Researcher: The target is bacterial dephospho-CoA kinase: MILFGVTGGIGSGKTAVCNFLKEKKIPIIEADPLARDLTNHSPEIRQTLVAEFGKDVYLDSGNLNKDLLSQLVFSDAATRERVNQIIHPPVFKAIQDRVNQLKQENQSLAGVEAALIFESKMERILNAVIVVAAPMKKRIEWIKSRDGFSQEEILKRINSQMPLEEKIKRADYVIDNDHALSDLAEKVDELYNWLSSKI

The starting nanobody binder, numbered sequentially along its chain, is: QVQLQESGGGLVQAGGSLRLSCKASGITIDGLTMTWYRQAPGKERELVALILRGGITYTVDSVKGRFTISRDNVQNTVYLEMNNLKPEDTAVYYCNAYDRLLRLDYWGQGTQVTVSS

Modeller: All structures and binding effects here are computed, not measured, and may be mistaken.

Researcher: The first trial makes Y98F and R103A in the binder's CDR3. Tyr98 rests against the target's Lys169 and Arg170, while Arg103 forms a salt bridge with target Glu123 but sits near Arg124 and Arg170. What happens?

Modeller: The pair is expected to enhance affinity and becomes the current lead. Phe98 keeps the ring's contacts, Ala103 only grazes Arg170, and binder Arg100 gains a hydrogen bond to the target's Ala171 backbone. Relieving repulsion between arginines may outweigh the lost salt bridge, though neither replacement is isolated.

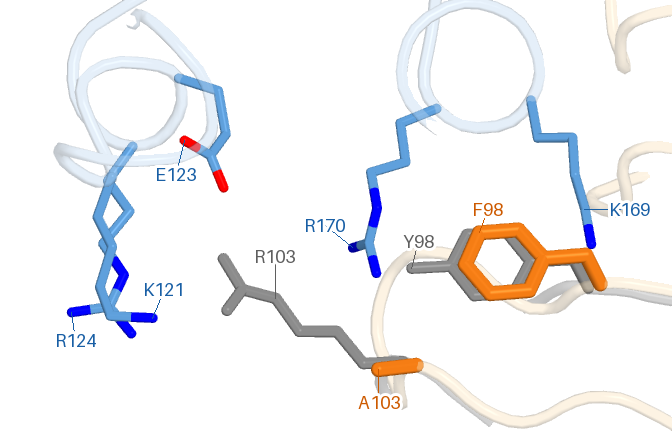
Y98F and R103A near target Glu123, Arg124, Lys169 and Arg170, with old side chains gray, new ones orange and target residues blue. The close-ups each come from a single predicted structure, whose polar contacts are dashed; the description keeps to bonds found in a majority of the models.

Researcher: What about G54L with D105E? Gly54 in CDR2 has no lasting contact, and Asp105 in CDR3 forms a salt bridge with target Lys169.

Modeller: Affinity is expected to rise, so both replacements join the current lead. Leu54 reaches target Trp194, and Glu105 keeps the bridge. Binder Leu52 and Asn96 also engage Lys169, and framework Tyr37 hydrogen-bonds to target Glu165, although binder Tyr58 leaves Ala133. Either added hydrophobic contact or a better-held lysine could be responsible.

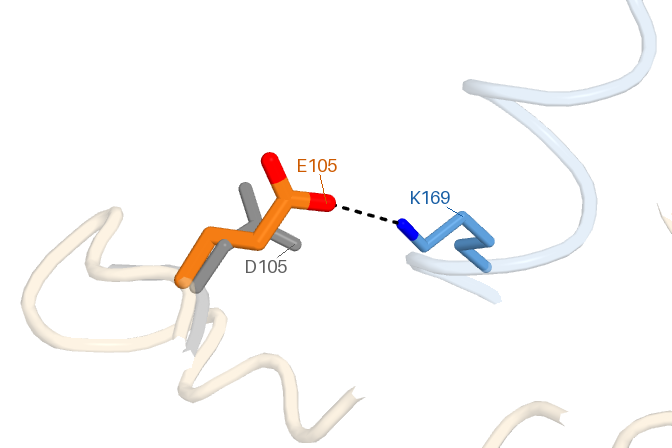
D105E beside target Lys169.

Researcher: Ile56 in CDR2 lies against target Tyr173. How does I56A fare?

Modeller: It is expected to reduce affinity, and the current lead stands. Ala56 still touches Tyr173, and binder Leu54 picks up target Asp172, but a methyl group probably covers the aromatic ring less well.

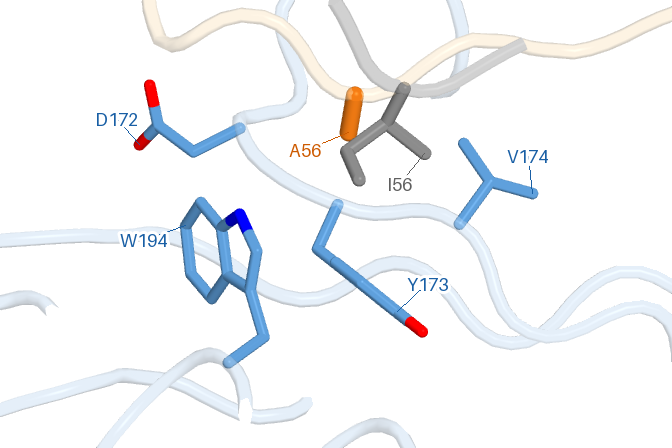
I56A with target Asp172, Tyr173, Val174 and Trp194.

Researcher: Next is L50Q in CDR2, where the leucine nestles against target Ile168 and Lys169.

Modeller: This is expected to reduce affinity sharply and is dropped. The complex cannot be modelled reliably, so the new contacts are unknown. A polar amide presumably suits neither the isoleucine nor the lysine's hydrocarbon stem.

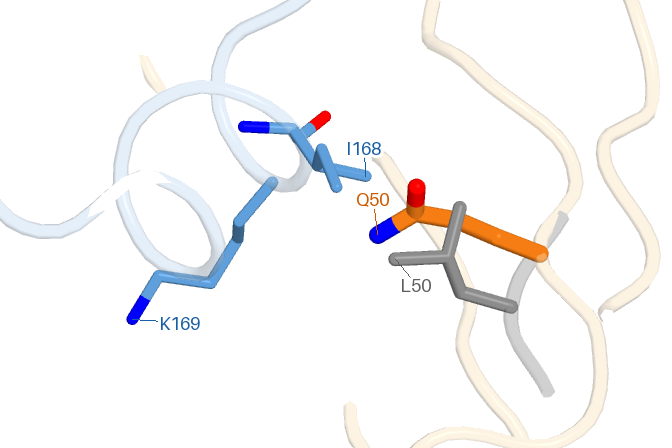
L50Q with target Ile168 and Lys169.

Researcher: Suppose I56A comes with Y58K. Ile56 touches target Tyr173, and Tyr58, also in CDR2, spans target Ile168, Val174 and Asp176.

Modeller: Lower affinity is expected, so neither is kept. Lys58 retains the hydrophobic neighbors and bridges to Asp176, while Ala56 touches Tyr173 and Trp194. However, binder Tyr37 loses its hydrogen bonds to Glu165 and Lys169, and binder Leu47 leaves Glu165. Since I56A alone is already unfavorable, the lysine's share is unclear.

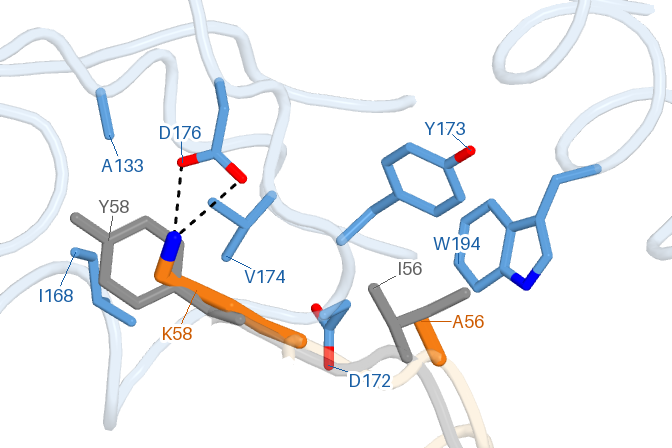
Y58K and I56A with target Ile168, Tyr173, Val174, Asp176 and Trp194.

Researcher: And L54S with E105P? Leu54 leans on target Trp194, and Glu105 pairs with target Lys169.

Modeller: Together they are expected to reduce affinity, leaving the current lead in place. Ser54 trades Trp194 for a hydrogen bond to the target's Asp172 backbone. Pro105 makes no lasting contact, and binder Asn96 also releases Lys169. Stripping partners from that lysine is a plausible cost, though the serine may contribute.

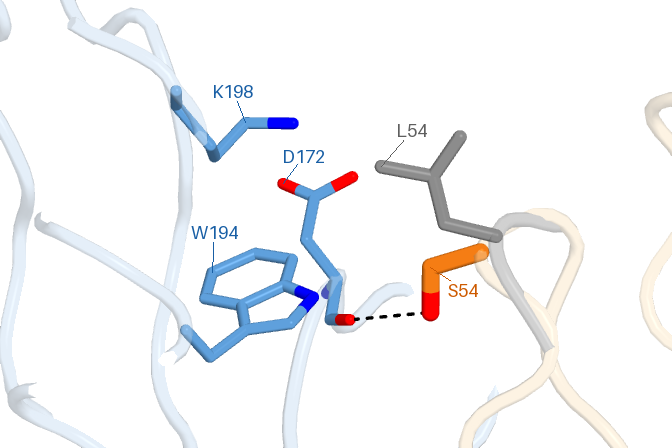
L54S with target Asp172, Trp194 and Lys198.

Researcher: L50V and L54I both stay hydrophobic. Leu50 meets target Ile168 and Lys169, and Leu54 meets Trp194. What is predicted?

Modeller: A drop in affinity is expected, and the pair is set aside. Ile54 keeps Trp194, but Val50 reaches only Ile168, and binder Leu52 loses Lys169 and Asp172. Valine may be too short here, although isoleucine's different branching could also matter.

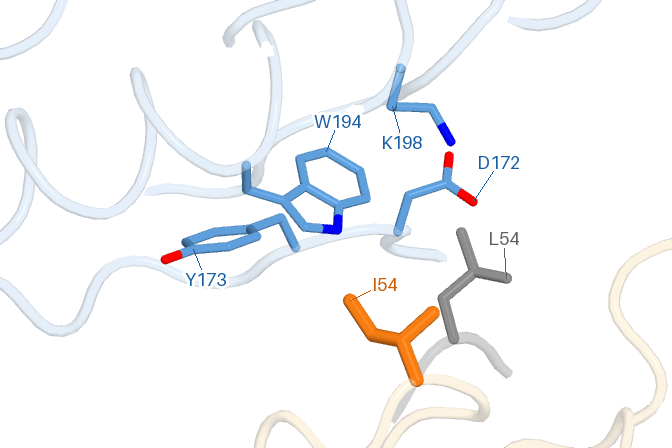
L54I with target Asp172, Tyr173, Trp194 and Lys198.

Researcher: Now Y58R with F98Y. Tyr58 covers target Ile168, Val174 and Asp176, and Phe98 lies against Lys169 and Arg170.

Modeller: These are expected to reduce affinity greatly and are not retained. Arg58 bridges to Asp176 and Tyr98 hydrogen-bonds to Arg170, yet binder Leu50 loses Ile168, and Tyr37 loses its bonds to Glu165 and Lys169. Lysine at 58 accompanies the same Tyr37 losses, so a long cation there may shift the binder, but neither trial isolates that.

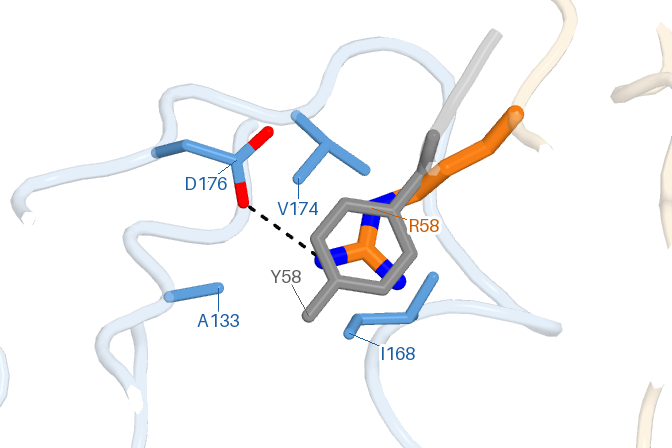
Y58R with target Ala133, Ile168, Val174 and Asp176.

Researcher: Ala103 in CDR3 has no persistent target contact in the current lead. What does A103D do?

Modeller: It is expected to enhance affinity, and this design becomes the current lead. Asp103 forms a salt bridge with target Arg170, and binder Tyr37 settles against Glu165. Charge complementarity is the likely reason: the position has gone from positive through neutral to negative beside a target arginine.

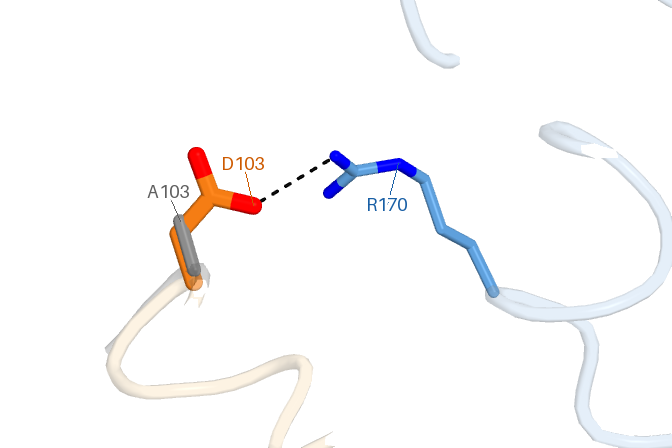
A103D beside target Arg170.

Researcher: Consider Y58N with F98E. Tyr58 now touches target Ala133, Ile168, Val174 and Asp176, while Phe98 still contacts Lys169 and Arg170.

Modeller: A large loss of affinity is expected, so both are discarded. No dependable binding arrangement emerges. Glutamate might seem suited to those basic residues, but removing both rings probably sacrifices too much nonpolar contact.

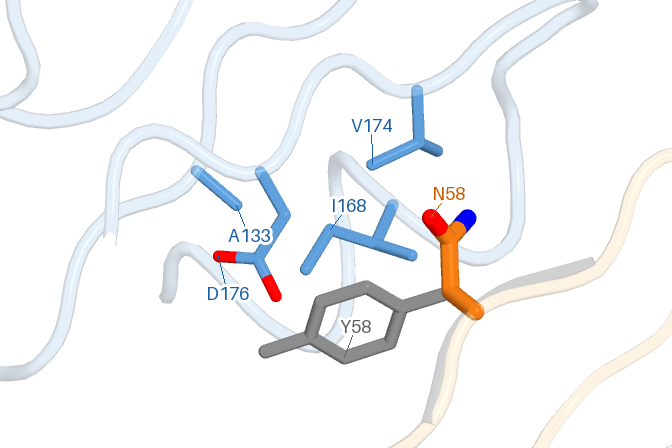
Y58N overlaid on the earlier design's pose, with target Ala133, Ile168, Val174 and Asp176.

Researcher: How about L52S with L101A? Leu52 in CDR2 sits against target Lys169, Ala171, Asp172 and Tyr173, whereas Leu101 in CDR3 has no regular partner.

Modeller: The combination is expected to reduce affinity and goes no further. Ser52 hydrogen-bonds to the Asp172 backbone but gives up leucine's other contacts, and Ala101 remains unengaged. Binder Tyr37 loses Glu165 and Lys169, which new contacts from binder Leu54 and Ile56 to Trp194 apparently fail to offset. Either replacement could contribute.

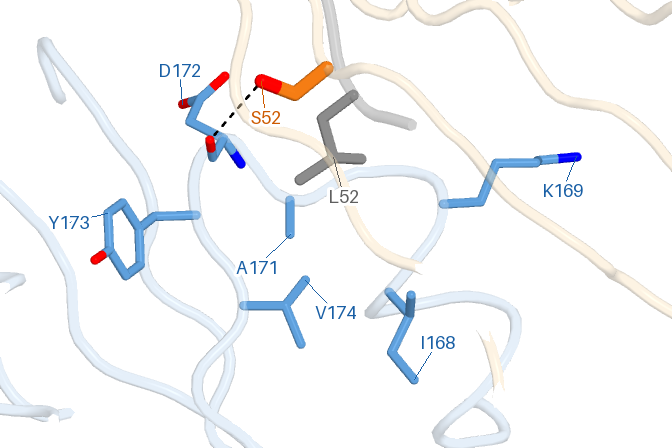
L52S with target Lys169, Ala171, Asp172 and Tyr173.

Researcher: What if L52S accompanies I56A instead? Leu52 has those same contacts, and Ile56 touches target Tyr173.

Modeller: Affinity is expected to stay about the same, and the current lead remains. Ser52 again bonds to the Asp172 backbone, Ala56 touches Tyr173 and Trp194, and binder Leu54 reaches target Ala128 and Asp172, while binder Thr33 loses Lys169. Given the cost of I56A alone, the contacts do not readily explain this. Perhaps shrinking both residues lets CDR2 settle differently.

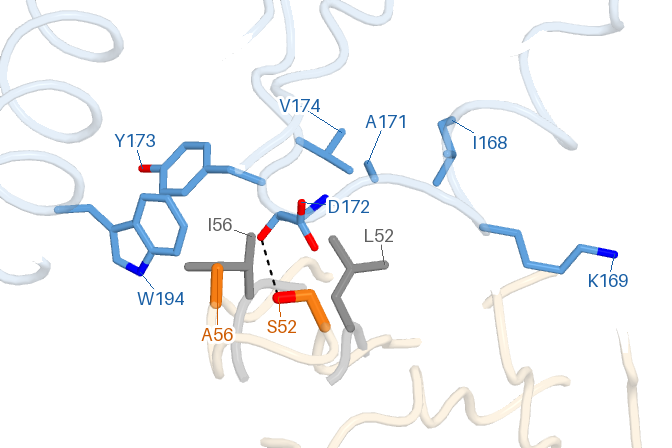
L52S and I56A with target Lys169, Asp172, Tyr173 and Trp194.

Researcher: Take T33E with L52H. Thr33 in CDR1 touches target Lys169 and hydrogen-bonds to its backbone, and Leu52 contacts Lys169 and Ala171 through Tyr173.

Modeller: Much weaker affinity is expected, and neither carries forward. The binder cannot be placed with confidence. Glutamate may be too long to copy threonine's backbone bond, or histidine may fit poorly in leucine's space.

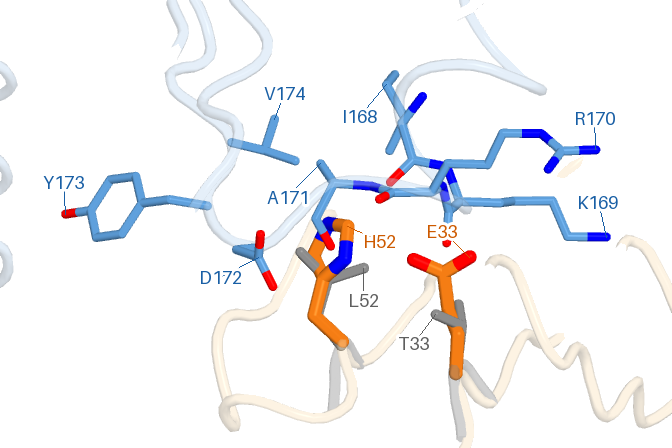
L52H and T33E overlaid on the earlier design's pose, with target Lys169, Ala171, Asp172 and Tyr173.

Researcher: And F98V with E105D? Phe98 lies along target Lys169 and Arg170, and Glu105 bridges to Lys169.

Modeller: They are expected to reduce affinity steeply, so the current lead holds. The modelled placement is too uncertain to give contacts. Aspartate at 105 makes the salt bridge in the starting design, so losing the ring is the likelier cause.

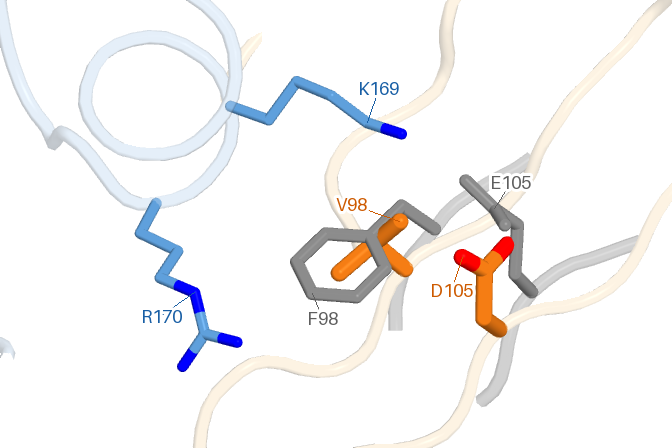
F98V and E105D with target Lys169 and Arg170.

Researcher: Then L52E with R100T. Leu52 contacts target Lys169 and Ala171 through Tyr173. Arg100 in CDR3 bridges to target Asp172 and hydrogen-bonds to the Arg170 and Ala171 backbone.

Modeller: Affinity is expected to fall substantially, and neither is adopted. No trustworthy complex results. The pair probably removes a positive partner from Asp172 while putting a repelling negative charge beside it.

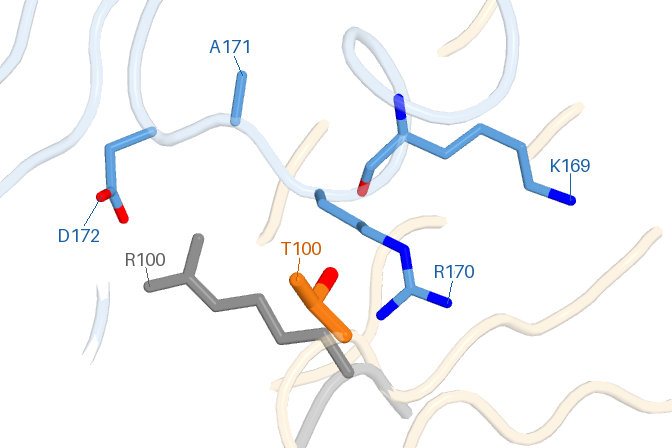
R100T overlaid on the earlier design's pose, with target Lys169, Arg170, Ala171 and Asp172.

Researcher: Which design is best overall?

Modeller: The one carrying G54L, Y98F, R103D and D105E relative to the start. It is expected to enhance affinity greatly, and its modelled interface is confident. Its sequence is: QVQLQESGGGLVQAGGSLRLSCKASGITIDGLTMTWYRQAPGKERELVALILRLGITYTVDSVKGRFTISRDNVQNTVYLEMNNLKPEDTAVYYCNAFDRLLDLEYWGQGTQVTVSS

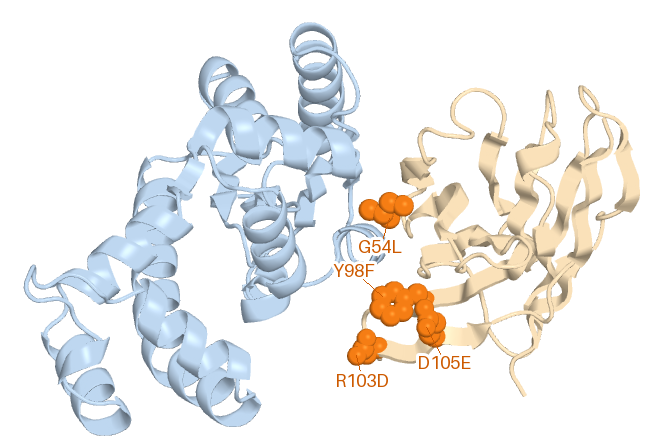
The whole final complex, with the target pale blue, the binder pale orange and side chains that differ from the start as orange spheres.

Researcher: What does this target want from a binder?

Modeller: The predictions favor surrounding the target's stretch from Glu165 to Asp178, especially Lys169. That lysine takes hydrogen bonds from binder Thr33, Tyr37 and Asn96, a salt bridge from Glu105, and nonpolar cover from Leu50, Leu52 and Phe98. Charges should be complementary, with binder Asp103 facing Arg170, Arg53 and Arg100 facing Asp172, and Lys64 facing Asp176 and Asp178.

They also favor leucine at binder position 50, aromatic rings at 58 and 98, and hydrophobic bulk at 52 and 56, although shrinking those two together is tolerated. Leu54 is less certain, since its Trp194 contact does not persist in the final model. The things to avoid appear to be a polar residue at 50, a positive charge at 103, an acid at 52, and trading a ring for a salt bridge, though much of this rests on paired replacements.